# Side-chain swaps in a minibinder against an Actinomycetes nitroreductase

The binder covered a mixed surface on the nitroreductase. An arginine-bearing stretch of strand and loop lay beside a polar, histidine-rich segment, and a helix presented a hydrophobic patch of leucine and methionine. The 67-residue minibinder met this surface with two helices and the loop between them.

Target sequence: MTMLETTGRKSGQPRRTAIGGRLIGNQFWLVSEHGEHSHYVLNIKANPAVRLRLHGQWRTGTAHLLPDDDVNERLKGLPGVNSALVRLMGSDLLTIRVDLD

Starting binder sequence: VTEEEVERRLREFLEVYSAYKRLRKEAYSPKENGDEGEKLEEILDPIVYRAHSLFNKFVSTIIRYLQ

Backbone model:
């Protein structure tokens, strides 16, 4: 479980939420299960500067919303994620890539 | 691995899934577009993570039961 920090789009305050994903090189990949309905996704749309808490350290980065990515293939590469459960719980799947500074 | 253990894993998952369903409804309701929605999402997302964990344990337990 990784913590993602975004800037609240209305308050300007840091917002931190749990996310799961995979670090590949300098890129952290995750799939939002609710897509553009998610508040943290809306925060990213307003300000793509984010931080990730990795191995006990906050690292700055830039989040990219990738609506054209193949989410089904992406989910296969994510640890601890079961595609059947994602289909049961999710509504608007959206791939997000965080490029770490 | 026993049938009782399989059933226990299922119950653990279903409890978390029920909590997820209830909180998701509030967190993403049209009226929750500000701070309260974000706070609810901050509570919801750890529950989503736990649901994945419990589901995977449930699946693993079924596989071992069938062996």
């Amino acid at each position: 479980m990784t913590m993602l920090e975004t800037t609240g789009r209305k308050s300007g305050q840091p917002r931190r939420t749990a996310i799961g994903g995979r670090l590949i090189g300098n890129q952290f990949w995750l799939v939002s299960e609710h897509g553009e309905h998610s508040h943290y996704v809306l925060n990213i749309k307003a300000n793509p500067a984010v931080r990730l808490r990795l191995h006990g350290q906050w690292r700055t980065g830039t989040a990219h919303l990738l609506p054209d990515d193949d989410v089904n293939e992406r989910l296969k590469g994510l640890p601890g994620v079961n595609s059947a459960l994602v289909r049961l719980m999710g509504s608007d799947l959206l791939t997000i890539r965080v490029d770490l500074d | 691995v026993t049938e009782e253990e399989v059933e226990r894993r299922l119950r653990e998952f279903l409890e978390v899934y029920s909590a997820y369903k209830r909180l998701r409804k509030e967190a993403y309701s049209p009226k929750e577009n500000g701070d309260e929605g974000e706070k609810l999402e901050e509570i919801l997302d750890p529950i989503v993570y736990r649901a994945h964990s419990l589901f995977n344990k449930f699946v693993s337990t079924i596989i071992r039961y069938l062996q």

All structures and outcomes reported here were predicted by computation, and none was measured. Each mutant carried one or more swaps in the binder and was compared with the running best, initially the starting design.

(1) In the p.Tyr17Trp, p.Glu42Ile mutant, predicted recognition of the target was far poorer than in the running best. Binder Tyr17, in helix 1, had rested against target Leu88 and Met89, while binder Glu42, in helix 2, had formed a salt bridge with target Arg15. Isoleucine cannot pair with that charge, and tryptophan may have crowded the patch, but the mutant could not be placed reliably. Neither swap was kept.

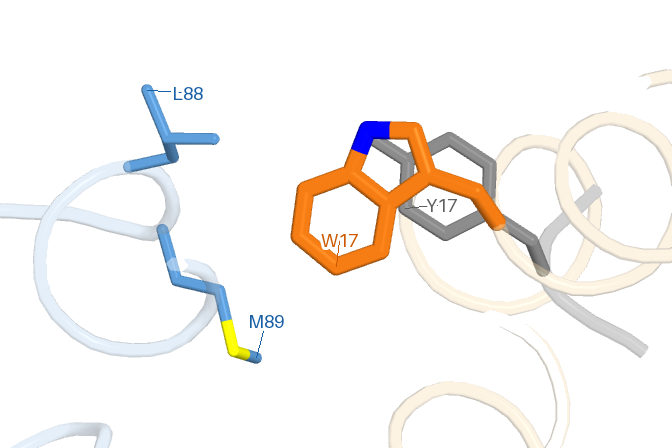
The p.Tyr17Trp swap beside target Leu88 and Met89, with the old side chain gray, the new one orange and target residues blue. Each close-up shows one of several predicted models, with close polar atoms joined by dashes; the text follows the consensus of the predictions, so the two can differ.

(2) The p.Glu41Leu, p.Phe55Tyr mutant was predicted to lose much of its affinity. In helix 2, binder Glu41 had hydrogen-bonded to the backbone of target His39 and Tyr40, and binder Phe55 had lain against target Asn82 and Leu85. No dependable binding mode emerged. Leucine's inability to make those hydrogen bonds was a plausible cause, although the added hydroxyl at position 55 could have contributed.

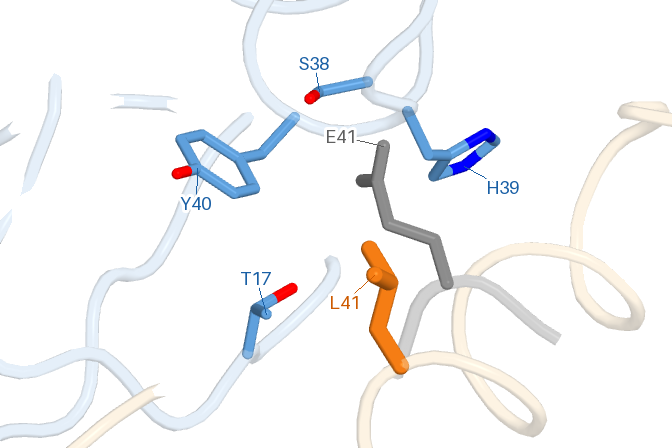
The p.Glu41Leu swap with target Thr17, Ser38, His39 and Tyr40.

(3) In this model, p.Tyr17Ile, p.Glu38Thr and p.Asp45His appeared to leave the binder far worse at binding. Binder Glu38 had formed salt bridges with target Arg9 and Arg15 and a hydrogen bond with Asn43, a network probably beyond a short, neutral threonine. The other swaps altered the packing against target Leu88 and Met89 and the hydrogen-bond partner of target Thr17. The complex was too uncertain to apportion the loss.

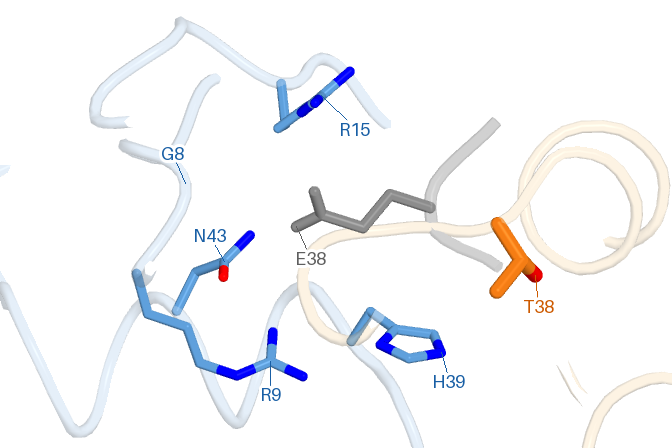
The p.Glu38Thr swap with target Arg9, Arg15, His39 and Asn43.

(4) For p.Tyr28Trp with p.Glu41Tyr, the takeaway was that computed binding deteriorated sharply. Binder Tyr28 had nestled among target His34, His37, Ser38 and His39, and binder Glu41 had bonded to the adjacent target backbone. Both swaps put more bulk against this polar segment and may have overfilled it, though no trustworthy arrangement was obtained.

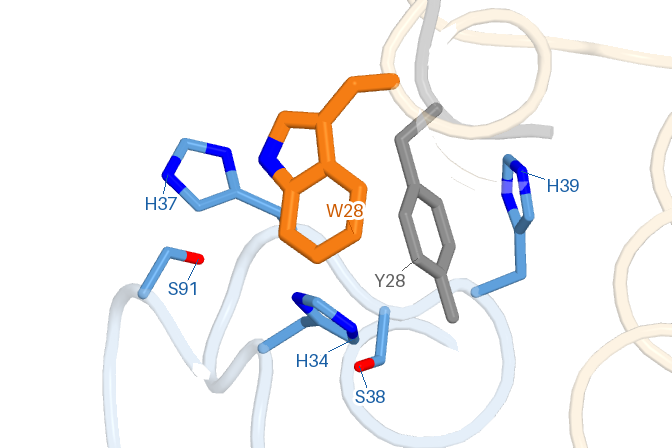
The p.Tyr28Trp swap, overlaid on the earlier pose, with target His34, His37, Ser38 and His39.

(5) In the p.Asp35Glu, p.Phe55Ser mutant, modelled recognition was far poorer than in the running best. Binder Asp35 had only grazed target Ser11 and Arg15, and glutamate preserved its charge. Serine removed the ring that had covered target Asn82 and Leu85, making it the likelier cause, but the swaps were not separated and the binder's position was unresolved.

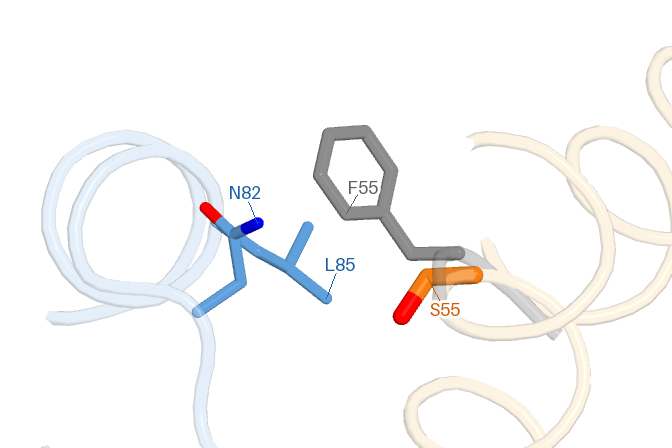
The p.Phe55Ser swap, overlaid on the earlier pose, with target Asn82 and Leu85.

(6) The p.His52Tyr mutant was expected to lose affinity. Binder His52, in helix 2, had hydrogen-bonded to target Glu33 while touching Val81 and Leu85. The mutant had no well-defined placement. The longer tyrosine may have been unable to satisfy the acid and fit its hydrophobic neighbours at once, and the starting design remained the running best.

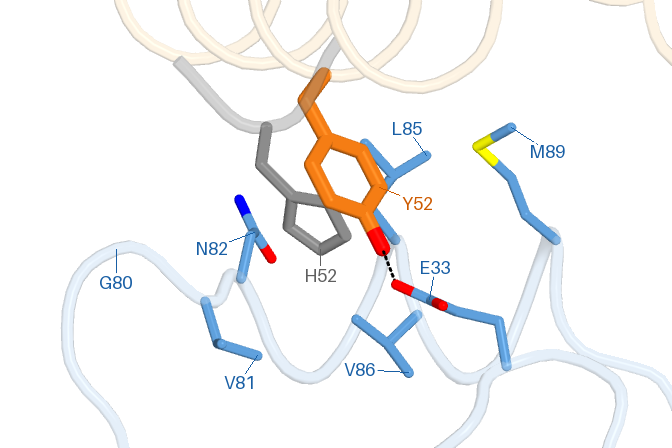
The p.His52Tyr swap with target residues including Glu33, Val81 and Leu85.

(7) In this model, p.Pro46Leu appeared to leave the binder better at binding. Proline had touched target Ala18, whereas leucine reached target Met1. Leucine offered a flexible hydrophobic partner for methionine, and removing a proline may also have steadied helix 2. Elsewhere, binder Glu41 gained a hydrogen bond to target Ser38, while binder Arg24 lost its bond to the target Met89 backbone. This mutant became the running best.

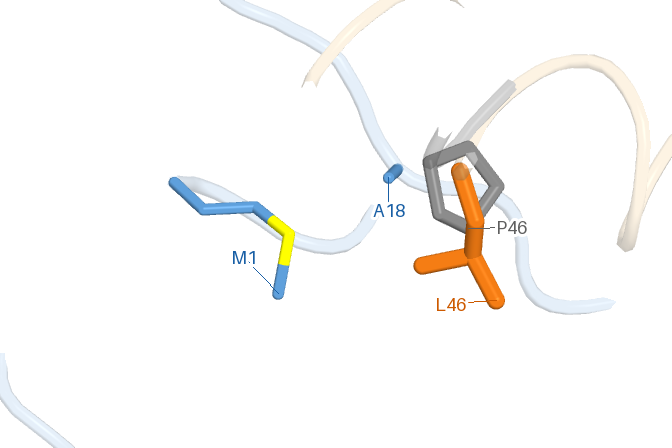
The p.Pro46Leu swap with target Met1 and Ala18.

(8) For p.Tyr20Phe, p.Glu42Gln and p.Asn56Leu together, predicted binding deteriorated severely. Binder Tyr20 had hydrogen-bonded to target His34 and the Met89 backbone, binder Glu42 had paired with target Arg15, and binder Asn56 had bonded to the target Gly80 backbone. Each swap roughly preserved size but removed a polar group or charge, suggesting that shape alone was insufficient. No credible complex was found.

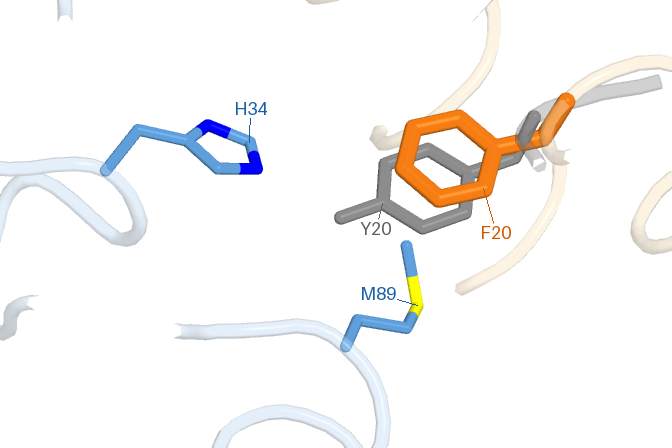
The p.Tyr20Phe swap, overlaid on the earlier pose, with target His34 and Met89.

(9) In the p.Tyr49Val mutant, predicted recognition was about equal to that of the running best. Both side chains at this helix 2 position lay against target Met1, so a small hydrophobic group apparently served as well as the ring. The swap was not carried forward.

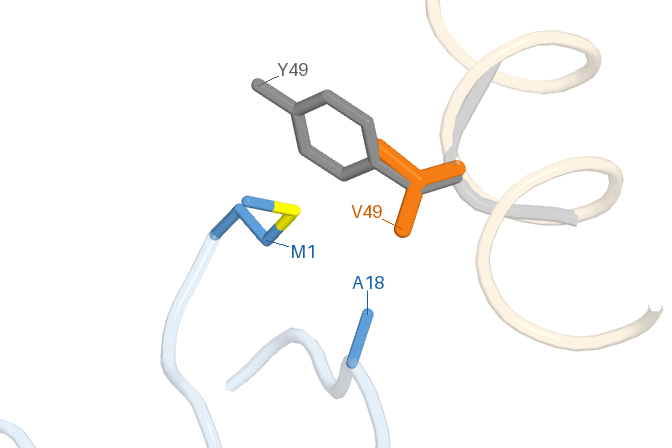
The p.Tyr49Val swap with target Met1 and Ala18.

(10) The p.Phe13Tyr, p.Asp35Thr mutant was predicted to suffer a large loss of affinity. Binder Phe13, in helix 1, had contacted target Leu85, and in the running best binder Asp35 formed a salt bridge with target Arg15. A hydroxyl beside the hydrophobic patch, the missing charge, or both could have been responsible. The mutant's geometry was too doubtful to decide.

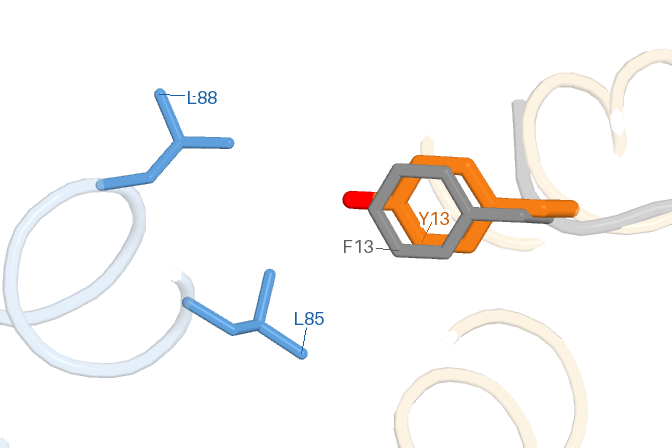
The p.Phe13Tyr swap, overlaid on the earlier pose, with target Leu85 and Leu88.

(11) In this model, p.Glu32His appeared to leave the binder no better or worse at binding. Binder Glu32, in the loop, had bonded through its backbone to target His39, which the new histidine only brushed. A new hydrogen bond from binder Tyr28 to target His34 and contact between binder Asp45 and target Ala18 may have compensated. The running best was unchanged.

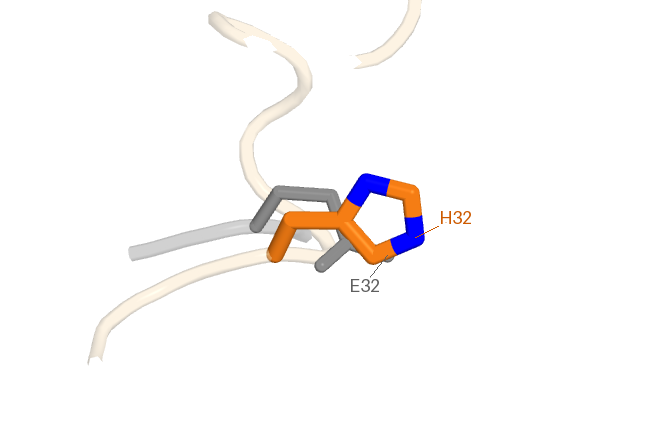
The p.Glu32His swap, with no target residue near enough to be drawn.

(12) The takeaway for p.Ala27Asn was that computed binding deteriorated greatly. Binder Ala27, late in helix 1, had used its backbone to hydrogen-bond to target His39, and the mutant could not be positioned with confidence. Asparagine is less favorable in helices and may have disturbed that backbone, but the contacts alone did not explain so large a loss.

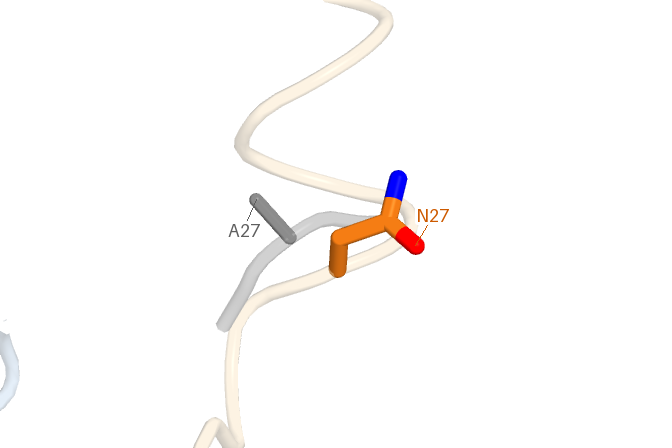
The p.Ala27Asn swap, overlaid on the earlier pose, with no target residue near enough to be drawn.

(13) In the p.Gly37Gln mutant, modelled recognition was far poorer than in the running best. Binder Gly37, early in helix 2, had made only glancing contact with target His39. No reliable complex was obtained with glutamine. The absence of a side chain may have been what allowed the helix to approach the target closely.

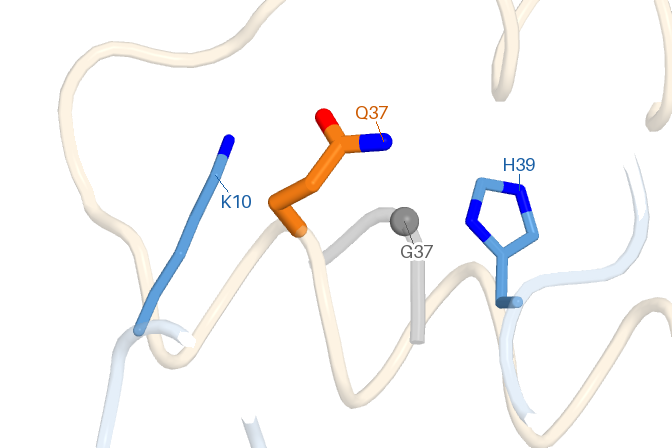
The p.Gly37Gln swap with target Lys10 and His39.

(14) The p.Phe55His mutant was expected to lose affinity. Histidine sat against target Asn82 and Leu85 just as phenylalanine had, so a change of partners did not account for the result. The smaller, more polar ring probably made a poorer match for the leucine, and binder Phe55 was retained.

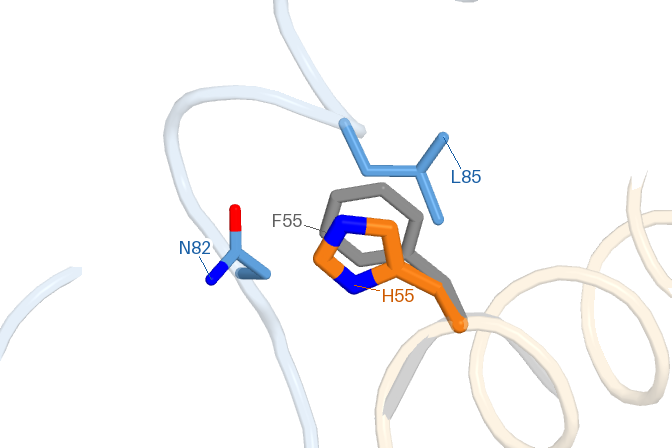
The p.Phe55His swap with target Asn82 and Leu85.

(15) In this model, p.Glu32Asn with p.Val48Ser appeared to leave the binder better at binding. Binder Asn32 kept the backbone bond to target His39. Binder Val48 had pressed on target Met89, whereas serine only skimmed Met89 and Glu33. Among other shifts, binder His52 gained contact with target Met89, and binder Arg24 regained its bond to that residue's backbone. A small polar side chain may have suited the nearby acid, but neither swap was tested alone. Both were carried forward.

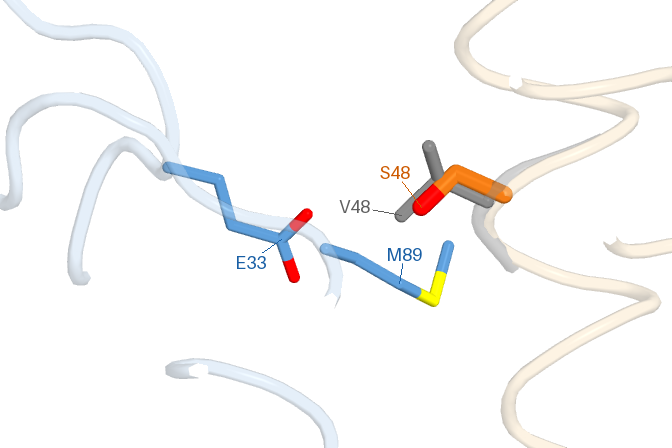
The p.Val48Ser swap with target Glu33 and Met89.

(16) For p.Arg24Glu, p.Ala27Thr and p.Asp45Ser together, predicted binding improved. Binder position 24 exchanged a hydrogen bond to the target Met89 backbone for one to target His34, and binder Thr27 kept the backbone bond to target His39. Binder Ser45 bonded to the target Ala18 backbone in place of Thr17, perhaps fitting the strand more closely than aspartate. Binder Tyr20 also gained a bond to target Glu33, although binder Lys39 came near the like charge of target Arg15. All three swaps entered the running best.

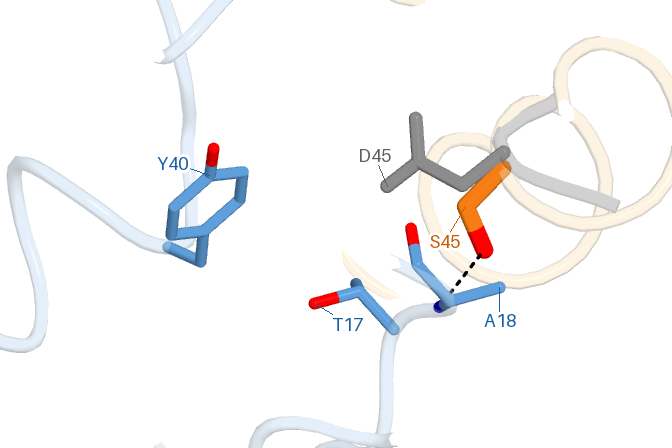
The p.Asp45Ser swap with target Thr17, Ala18 and Tyr40.

(17) In the p.Glu41Leu, p.Glu42Tyr, p.Ser45Leu mutant, computed recognition was far poorer than in the running best. The replaced helix 2 residues had supplied the hydrogen bonds to target Ser38 and the backbone of Arg16, Ala18, His39 and Tyr40, along with a salt bridge to Arg15. Bulky, uncharged side chains probably suited this polar surface badly, and no convincing binding mode remained.

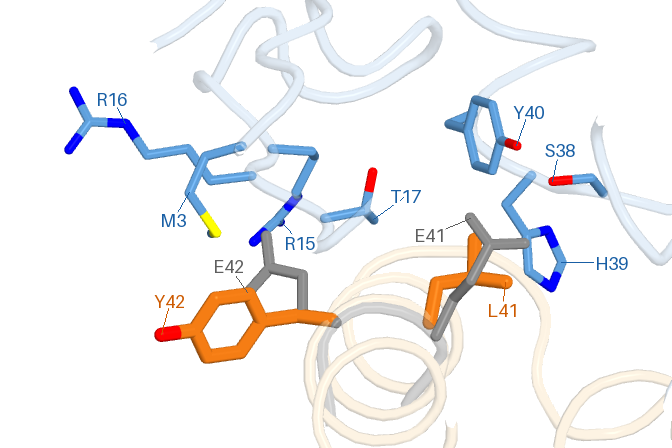
The p.Glu42Tyr and p.Glu41Leu swaps, overlaid on the earlier pose, with target residues including Arg15, Arg16, Ser38, His39 and Tyr40.

(18) The p.Lys21Val, p.Tyr28Asn, p.Phe55Tyr mutant was predicted to lose affinity. Binder Tyr28 had covered target His34, His37, Ser38 and His39, but asparagine scarcely reached His34 and His37. Hydrogen bonds from binder Tyr20, Glu24 and Thr27 also disappeared. Binder position 21 gave up only marginal contacts, and Tyr55 kept the partners of Phe55. Loss of the ring at position 28 was therefore the likeliest cause, though it was not isolated.

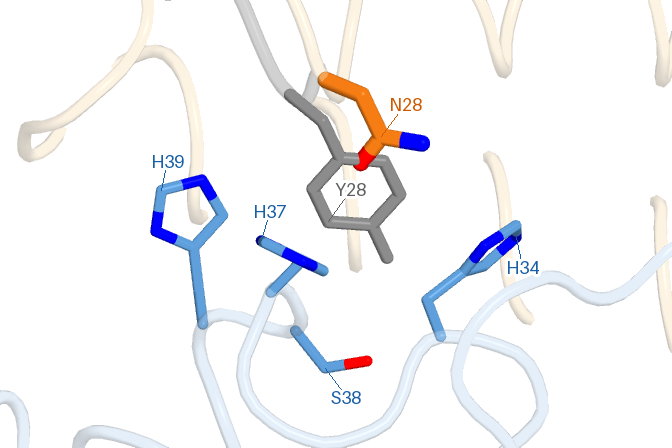
The p.Tyr28Asn swap with target His34, His37, Ser38 and His39.

(19) In this model, p.Glu24Arg appeared to leave the binder no better or worse at binding. The restored arginine still lay against target His34 but hydrogen-bonded to the Met89 backbone instead, and binder Tyr20 lost its bond to target Glu33. Either charge thus seemed acceptable, suggesting that the gain in mutant 16 owed more to binder Thr27, Ser45 or both. Binder Glu24 was retained.

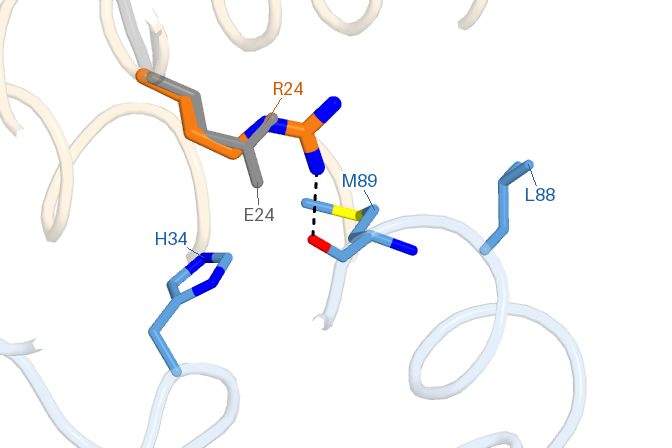
The p.Glu24Arg swap with target His34, Leu88 and Met89.

The best design overall was mutant 16, which carried p.Arg24Glu, p.Ala27Thr, p.Glu32Asn, p.Asp45Ser, p.Pro46Leu and p.Val48Ser. Its predicted binding was far better than that of the start, and its interface was modelled with confidence.

Final binder sequence: VTEEEVERRLREFLEVYSAYKRLEKETYSPKNNGDEGEKLEEILSLISYRAHSLFNKFVSTIIRYLQ

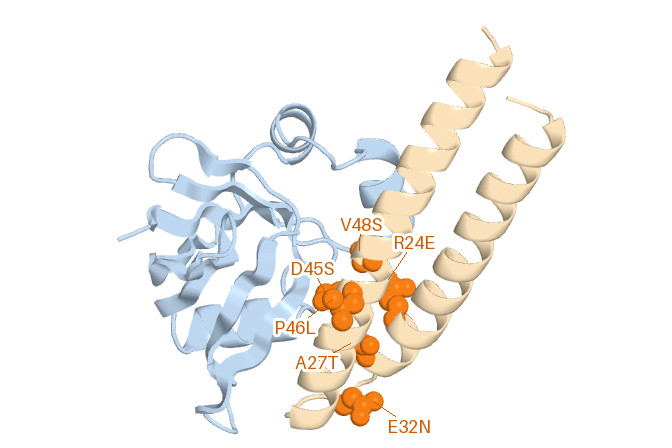
The whole final complex, with the target pale blue, the binder pale orange and side chains that differ from the start as orange spheres.

The predictions favored a binder that matched each part of the target surface. Facing the target's arginines, they favored acids at binder positions 38 and 42, with binder Glu41 bonding to the target segment from Ser38 to Tyr40. Over target Leu85, Leu88 and Met89, they favored the binder's aromatic Phe13, Tyr17, Tyr20 and Phe55. Binder Tyr28 covered the histidine-rich loop, and binder His52 linked target Glu33 to the hydrophobic patch. Support was most direct for His52 and Phe55, because the others were changed only in combination.

Along binder helix 2, the predictions preferred leucine to proline at position 46, and small polar serines at 45 and 48 featured in improved combinations. Binder positions 24, 32 and 49 tolerated the alternatives tried. The changes to avoid, on the predictions for single swaps, were glutamine at Gly37, asparagine at position 27, tyrosine at 52 and histidine at 55. The combined mutants further argued against removing the binder's acids at 38, 41 and 42 or changing the size of its Tyr28.